# Mutating a minibinder against a mycobacterial protein

The target was a pyridoxamine 5'-phosphate oxidase N-terminal domain-containing protein from Mycobacteriaceae.

Target sequence: MGANLPVPTFDEVCAAKYVLLTTYTKDGRAKPAAVWAAPEDGELLVWTETTSWKVRRIRNTPRVSLAICDVRGKVRSGEIEGTARVLDTEGTQRARAAITRKYGLLGWVLVKASVVRRGSSGTIGLAVTA

Starting minibinder: EKPFEFVIRLKNPEGVALEIRVSDGTLTFRVKDKDGSKEPFMTFYVPAREIYKVASSPKELVEALIAYANMFDGEEFKELTKQFVKLYDEVEKQ

The predicted pose of the binder on its target:
């Protein structure tokens, strides 16, 4: 936890290359993960595997925490609280597009490869508001 | 568009740790050690026009693979993430 680090604004989190997205189990245990995330229309969009535990946790407990981190998940900021929701097909397409725009060619390759390998329903978007 | 091939090998002191191959419009990642080749753990399609821009450095590519693996929670991807982080640390030393 980054208790000694400045708490970021939502806009600062949205601008970061990697975001530490913390989801919570039903019994309140924190499960942090460093994710790619991209802003759109006042929300932070995350692209992930449909059957992942972070999606399951969000369906049960929409409260999440956000921090700025490096790719290993080492925090570089304090936390802000947010609310996450699982997106529908259209929202998932927006999340993929946003990730592609933010992360360039490597983002594009990984998004396309995931869709070819897993089909369009194998990955899903999340939207986080704070 | 014609197929394009390249191979990037990232090493640690024990030998080739990760082989990244683009062949016939696919991008293949293999974890290899001193015992030889293993089955591909991840395969991607890469359009020929974009192959030259897949990776600007070995560090950037490994970093992107860590971010990608974090999307998945299976035991296969947890172990893969550990291997990518270890490889990232070795590349950082160089």
């Amino acid at each position: 936890m980054g208790a000694n680090l400045p708490v970021p604004t939502f806009d600062e989190v949205c601008a970061a290359k990697y975001v530490l997205l913390t989801t919570y189990t039903k019994d309140g245990r924190a499960k942090p993960a460093a994710v790619w995330a991209a802003p759109e229309d006042g929300e932070l969009l995350v692209w992930t595997e449909t059957t992942s535990w972070k999606v399951r946790r969000i369906r049960n407990t929409p409260r999440v925490s956000l921090a700025i981190c490096d790719v290993r998940g080492k925090v570089r900021s304090g936390e802000i609280e947010g609310t996450a929701r699982v997106l529908d097909t259209e929202g998932t397409q927006r999340a993929r597009a946003a990730i592609t725009r933010k992360y360039g060619l490597l983002g594009w390759v990984l998004v396309k490869a995931s869709v070819v390998r897993r089909g369009s329903s194998g990955t899903i978007g999340l939207a986080v508001t704070a | 568009e014609k197929p394009f091939e390249f191979v990037i090998r990232l090493k640690n002191p024990e030998g080739v740790a990760l082989e990244i191959r683009v062949s016939d419009g696919t991008l293949t990642f293999r974890v290899k050690d001193k015992d030889g080749s293993k089955e591909p753990f991840m395969t991607f399609y890469v359009p020929a026009r974009e192959i030259y821009k897949v990776a600007s450095s070995p560090k950037e590519l490994v970093e992107a693979l860590i971010a990608y693996a974090n999307m998945f929670d299976g035991e296969e991807f947890k172990e893969l993430t550990k291997q990518f982080v270890k490889l990232y640390d070795e590349v950082e030393k160089q």

All structures and effects described here were computed, not measured, and real binding may differ.

## Binder helices 1 and 2

The first design, F41→V in helix 1, was predicted to be affinity-preserving. Neither the aromatic ring nor the smaller valine gave a binder that could be placed reliably on the target, so there were no contacts to compare. The starting minibinder remained the parent sequence, the best so far and the basis for the next design.

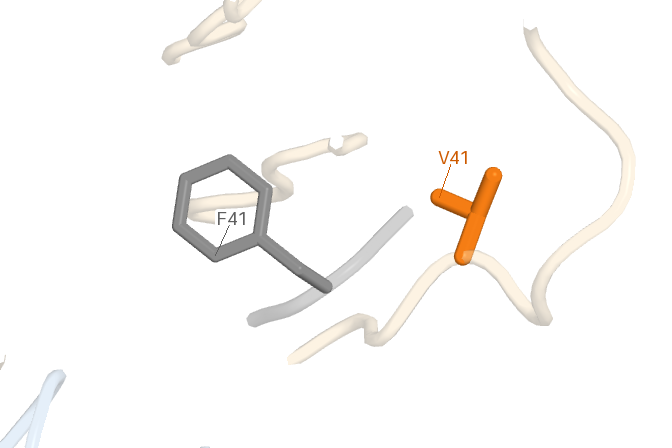
F41→V, with the old binder laid onto the new pose, the old side chain gray and the new one orange; target residues, blue in close-ups, are too distant to appear. Dashes in these pictures mark polar contacts in a single prediction; the text follows the consensus of the predictions, so the two can differ.

With P47→E in helix 1 and M71→D and F72→D in helix 2, the predicted grip on the target was looser than before. The binding mode stayed uncertain, so no contact explained the cost of trading these nonpolar residues for acids.

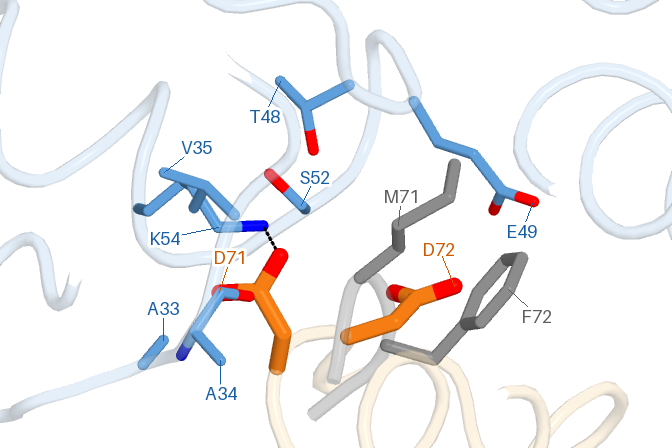
M71→D and F72→D, with target residues including A34, V35, T48, E49 and K54.

Introduced together, A55→P in a loop and E63→F in helix 2 were a setback for predicted binding. Again no dependable complex emerged, and the two effects could not be separated.

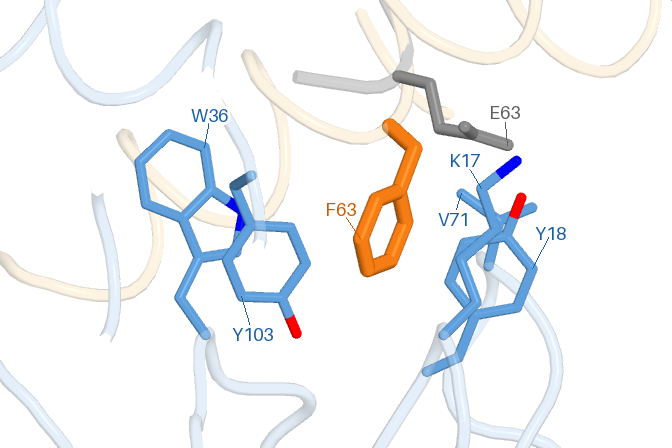
E63→F, with target K17, Y18, W36, V71 and Y103.

The pairing of V46→D in helix 1 with F72→M was computed to be affinity-enhancing. The binder now took up a defined position, with M72 nestled against target W47, T48, E49, R118 and T123, while D46 made no consistent contact. Methionine's flexibility may have helped it settle there, although this design alone could not divide the credit. Both mutations entered the parent sequence.

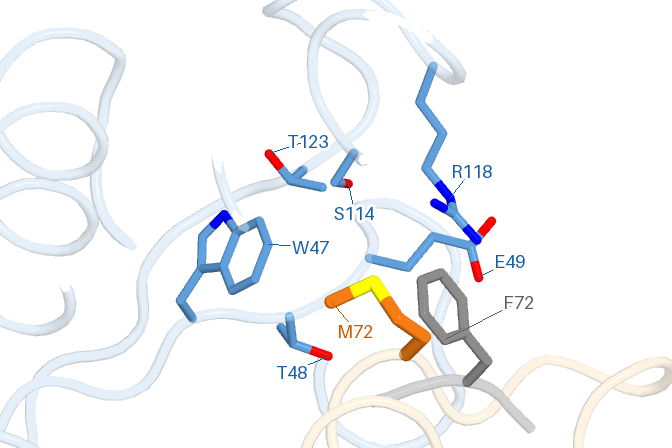
F72→M, with target W47, T48, E49, S114, R118 and T123.

The M42→D variant's modelled grip was about the same as before. In helix 1, M42 had only grazed target R117, and aspartate found no lasting partner. The binder shifted, bringing its E50, M71 and D73 against target A113, T48 and S52, respectively, while M71 left target W36 and M72 left target W47 and T48. Gains and losses apparently cancelled, and the mutation was not kept.

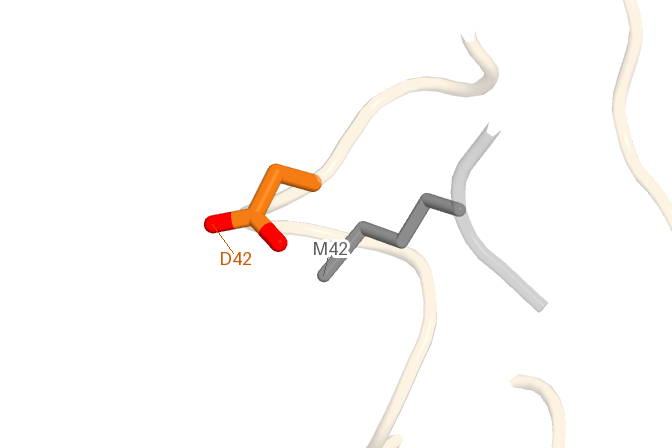
M42→D, with the old binder laid onto the new pose and no target residue near enough to draw.

## The end of helix 2 and the adjoining loop

Introduced into the binder's loop, D73→Q was a setback for predicted binding. Aspartate had formed a salt bridge with target K54, and with the longer, neutral glutamine the binder no longer had a reliable placement. The charge pair probably helped anchor it.

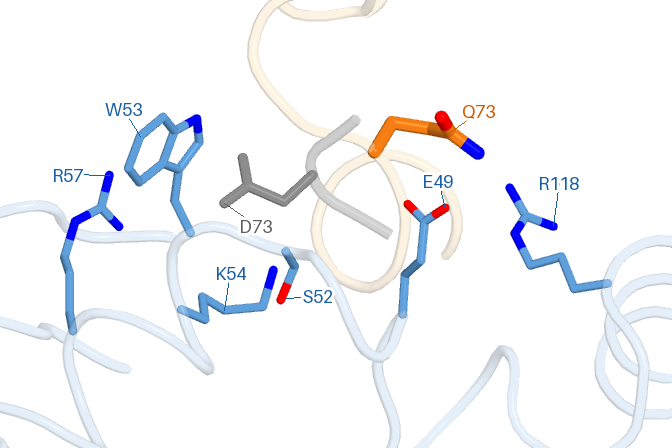
D73→Q, with target E49, S52, W53, K54, R57 and R118.

The reversion M72→F was predicted to be affinity-lowering. Without methionine's contacts to target W47, T48, E49, R118 and T123, the binding mode became uncertain again. Because D46 was still present, this showed that methionine mattered in this parent sequence and that V46→D alone was insufficient.

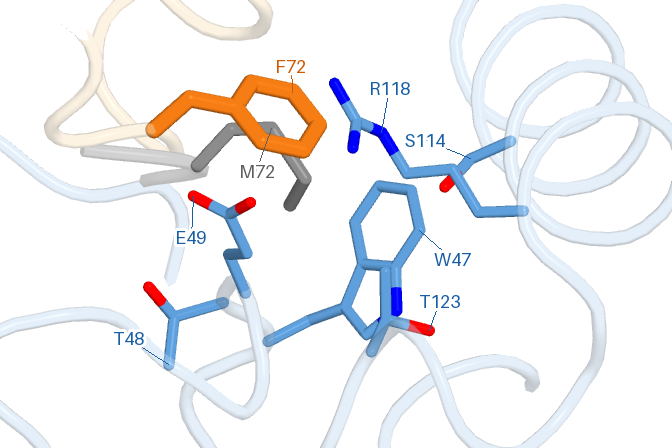
M72→F, with target W47, T48, E49, S114, R118 and T123.

The D73→G variant's grip was expected to be looser than before. Glycine removed the side chain that had paired with target K54, and the complex became poorly defined. Two very different neutral replacements had now fared alike, suggesting a need for aspartate's charge.

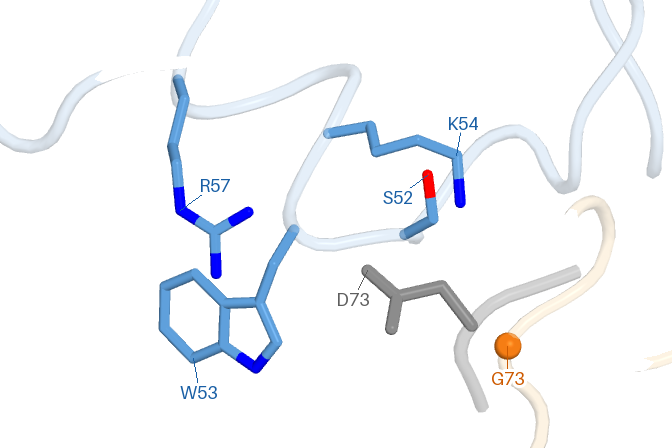
D73→G, with target S52, W53, K54 and R57.

## The faces of the three binder helices

Placed in helix 1, P47→I was an improvement for predicted binding. Proline had made no persistent contact, whereas isoleucine rested against target A113. The gain may have come from this hydrophobic contact, or from restoring the backbone NH that proline lacks and helices use for hydrogen bonding. I47 joined D46 and M72 in the parent sequence.

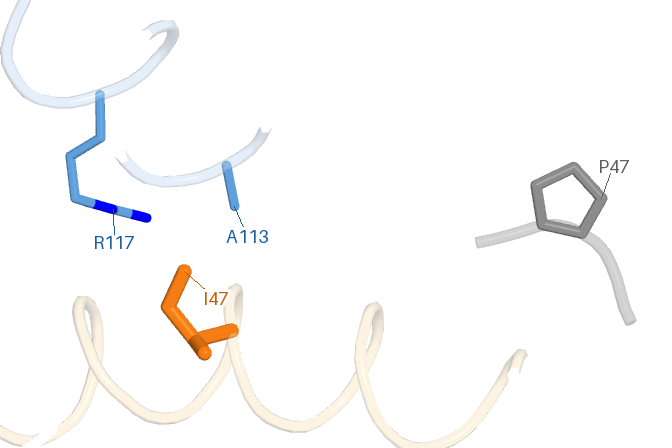
P47→I, with the old binder laid onto the new pose, beside target A113 and R117.

The E63→N design was computed to be affinity-lowering. From helix 2, glutamate had formed a salt bridge with target K17, hydrogen-bonded to target Y18 and leaned on target V71. The shorter, uncharged asparagine merely brushed Y18 and V71. Binder E92 also lost its salt bridge to target R72, and a new hydrogen bond from the binder's M71 backbone to target K54 evidently did not compensate.

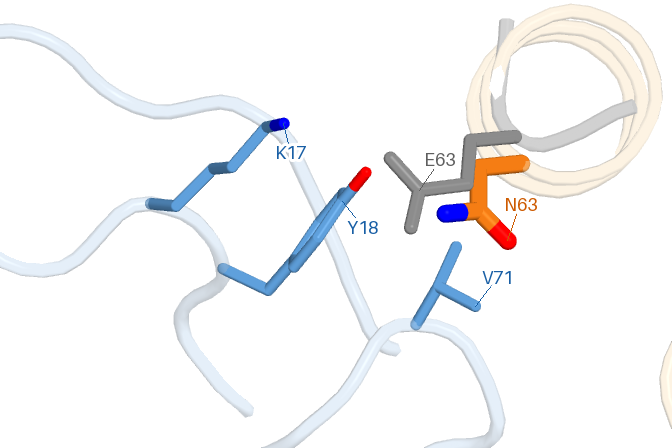
E63→N, with target K17, Y18 and V71.

With E50→Q in helix 1 and E63→R, the predicted grip was far looser than before, and no credible binding mode remained. E50 had only skimmed target V109, whereas E63 had paired with target K17. Putting a positive charge beside that lysine was a plausible cause, though neither mutation was tried alone.

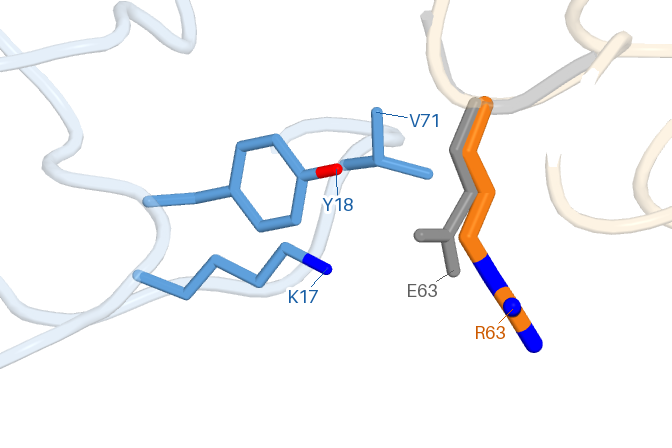
E63→R, with target K17, Y18 and V71.

Introduced into helix 3, Y88→E was a setback for modelled binding. Tyrosine had lain against target V71 and R72. Glutamate formed a salt bridge with R72 instead, but binder E92 lost its own bridge to that arginine. The design seemed to sacrifice a broad aromatic surface just to swap one charge pair for another.

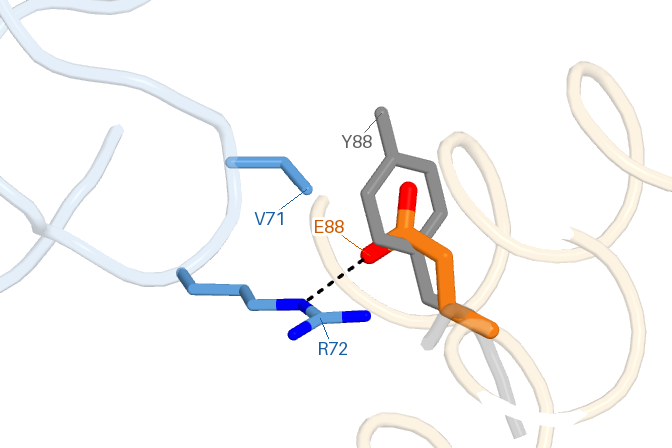
Y88→E, with target V71 and R72.

The combination of V54→F, E63→Y and E75→D, one in each helix, was predicted to be strongly affinity-lowering. V54 had fitted against target L105, L106 and V109, E63 had engaged target K17, Y18 and V71, and E75 had lightly touched target W53. Afterwards the binder could not be positioned reliably. Losing E63 again may have contributed, as may crowding by the larger F54.

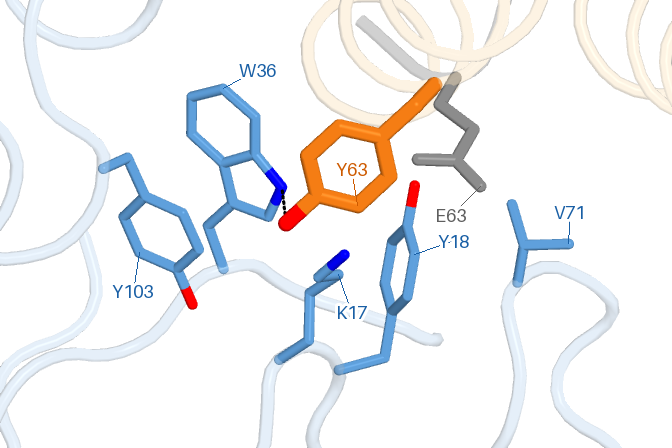
E63→Y, with target K17, Y18, W36, V71 and Y103.

## Helix 2 and its surroundings

When M72→F was tried on the parent sequence containing I47, the predicted grip was tighter than before. Both side chains lay against target E49 and R118, and the gains appeared nearby: binder Y68 met target S114, while binder M71 reached target T123 and made a backbone hydrogen bond to target K54. Only P47→I distinguished this design from the earlier reversion, so the preference at position 72 depended on context, perhaps through how the binder was seated. F72 was carried forward.

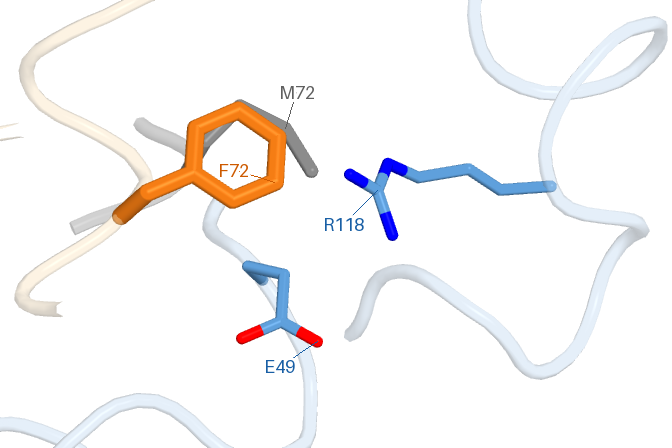
M72→F, with target E49 and R118.

Introduced together into helix 2, E60→L, I66→L and F72→L were a setback for predicted binding. Each leucine kept its predecessor's target partners: L106 for position 60, V71 for 66, and E49 and R118 for 72. L66 even added target R72. Elsewhere, although binder D73 gained packing against target K54, it lost its hydrogen bond to the target's W53 backbone. Binder Y68 also left target S114, and binder E39 lost a salt bridge to target R117. These indirect losses may have outweighed the gains.

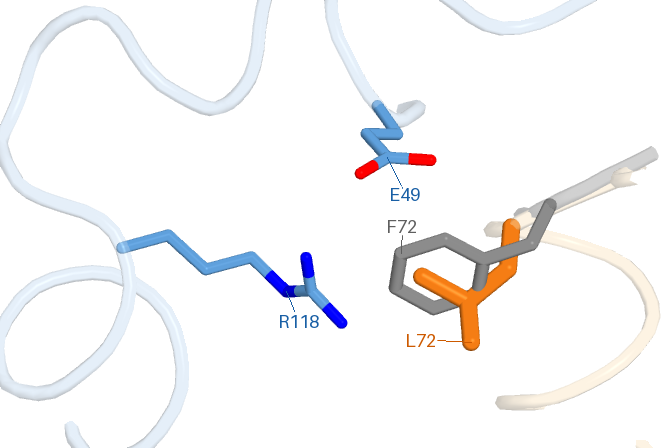
F72→L, with target E49 and R118.

The design with F44→M, A67→I and V85→I was computed to be affinity-enhancing. In helix 2, A67 had reached only target W36, whereas isoleucine spanned target Y18, V35, W36 and V71. Position 44 in helix 1 still had no steady partner, and position 85 in helix 3 stayed against target R72. Better hydrophobic filling by I67 was a likely but unisolated explanation. The gain came even though binder I47 left target A113 and binder K78 approached the similarly charged target R57. All three mutations entered the parent sequence.

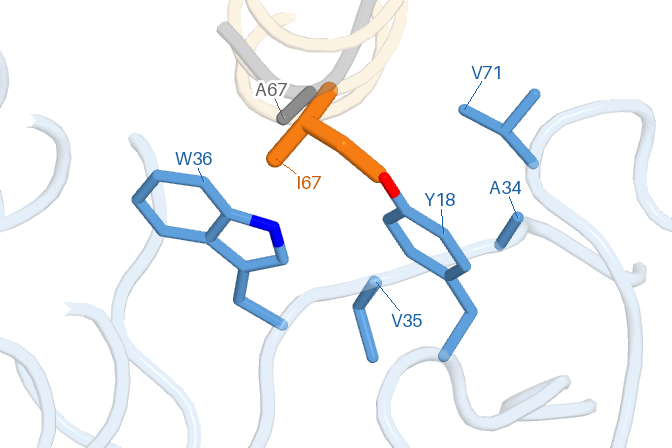
A67→I, with target Y18, A34, V35, W36 and V71.

The Y68→F variant's modelled grip was looser than before. This helix 2 tyrosine had contacted target L110 and S114 and hydrogen-bonded to the serine. Phenylalanine kept only L110, and although binder I47 regained target A113, the result pointed to a useful role for the tyrosine hydroxyl.

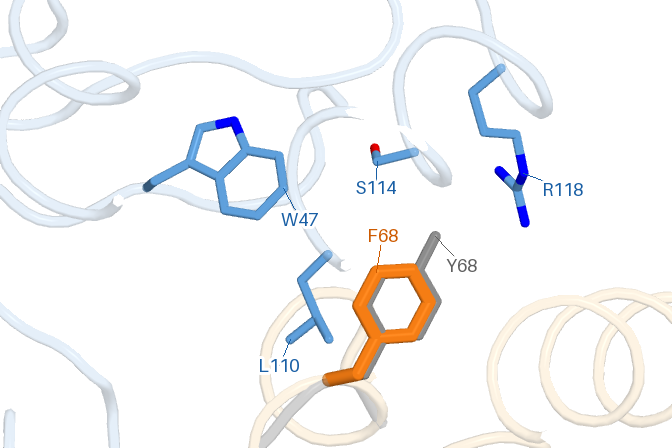
Y68→F, with target W47, L110, S114 and R118.

Introduced into the loop after helix 2, G74→M was a setback for predicted binding. Neither residue held a lasting target contact, but neighbouring D73 switched its salt bridge from target K54 to target R57. Binder I47 recovered target A113 and binder K78 moved clear of R57, without rescuing the design. Glycine's backbone freedom may have helped aim D73 at K54.

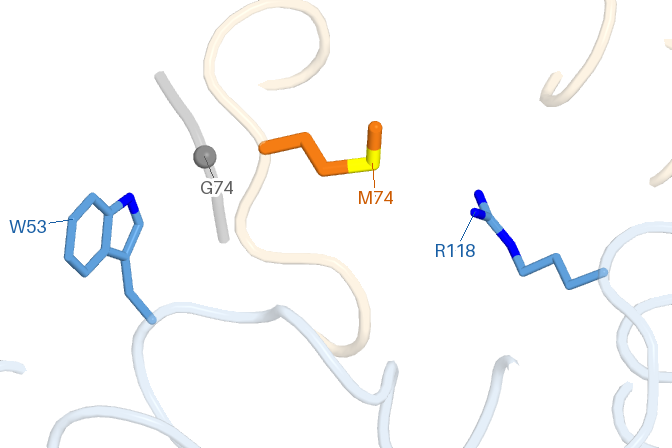
G74→M, with target W53 and R118.

## The whole interface

The best design overall carried F44→M, V46→D, P47→I, A67→I and V85→I, with position 72 back at its original phenylalanine. It was predicted to bind far better than the starting minibinder, through a confidently modelled interface.

Final sequence: EKPFEFVIRLKNPEGVALEIRVSDGTLTFRVKDKDGSKEPFMTMYDIAREIYKVASSPKELVEALIIYANMFDGEEFKELTKQFIKLYDEVEKQ

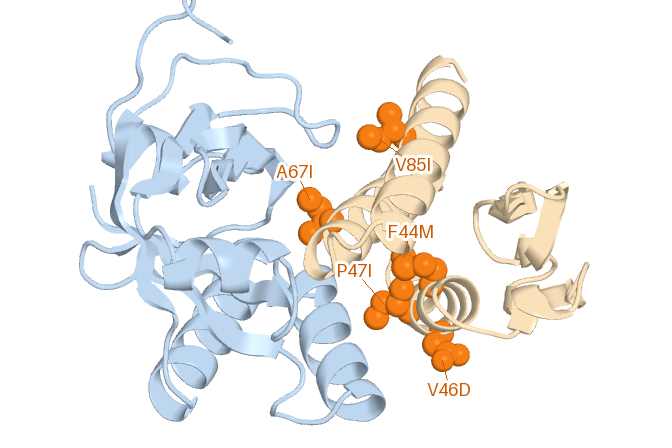
The final complex, with the target pale blue, the binder pale orange and side chains that differ from the start as orange spheres.

The predictions favored an interface centred on binder helix 2. It called for glutamate at 63 facing target K17 and Y18, and tyrosine at 68 to hydrogen-bond with target S114. A branched hydrophobic residue at 67 appeared to suit the patch around target W36, while M71 lay against target W47 and T48. At 72, phenylalanine was preferred to methionine only once I47 was present. The following loop did best with aspartate at 73, paired with target K54, and glycine at 74.

On one flank, the favored design set hydrophobic I47, I51 and V54 against the target helix bearing L105, L106, V109 and L110, with acidic E39 and D46 meeting target R117. On the other, binder I85 and aromatic Y88 covered target R72, while D89 and E92 formed salt bridges to it. Several of these flanking residues were never varied individually.

The predictions disfavored removing the negative charge at binder positions 63 or 73, dropping the hydroxyl at 68, exchanging the ring at 88 for an acid, and replacing glycine 74 with bulky methionine. An added contact was no guarantee of better predicted binding when established ones were lost elsewhere.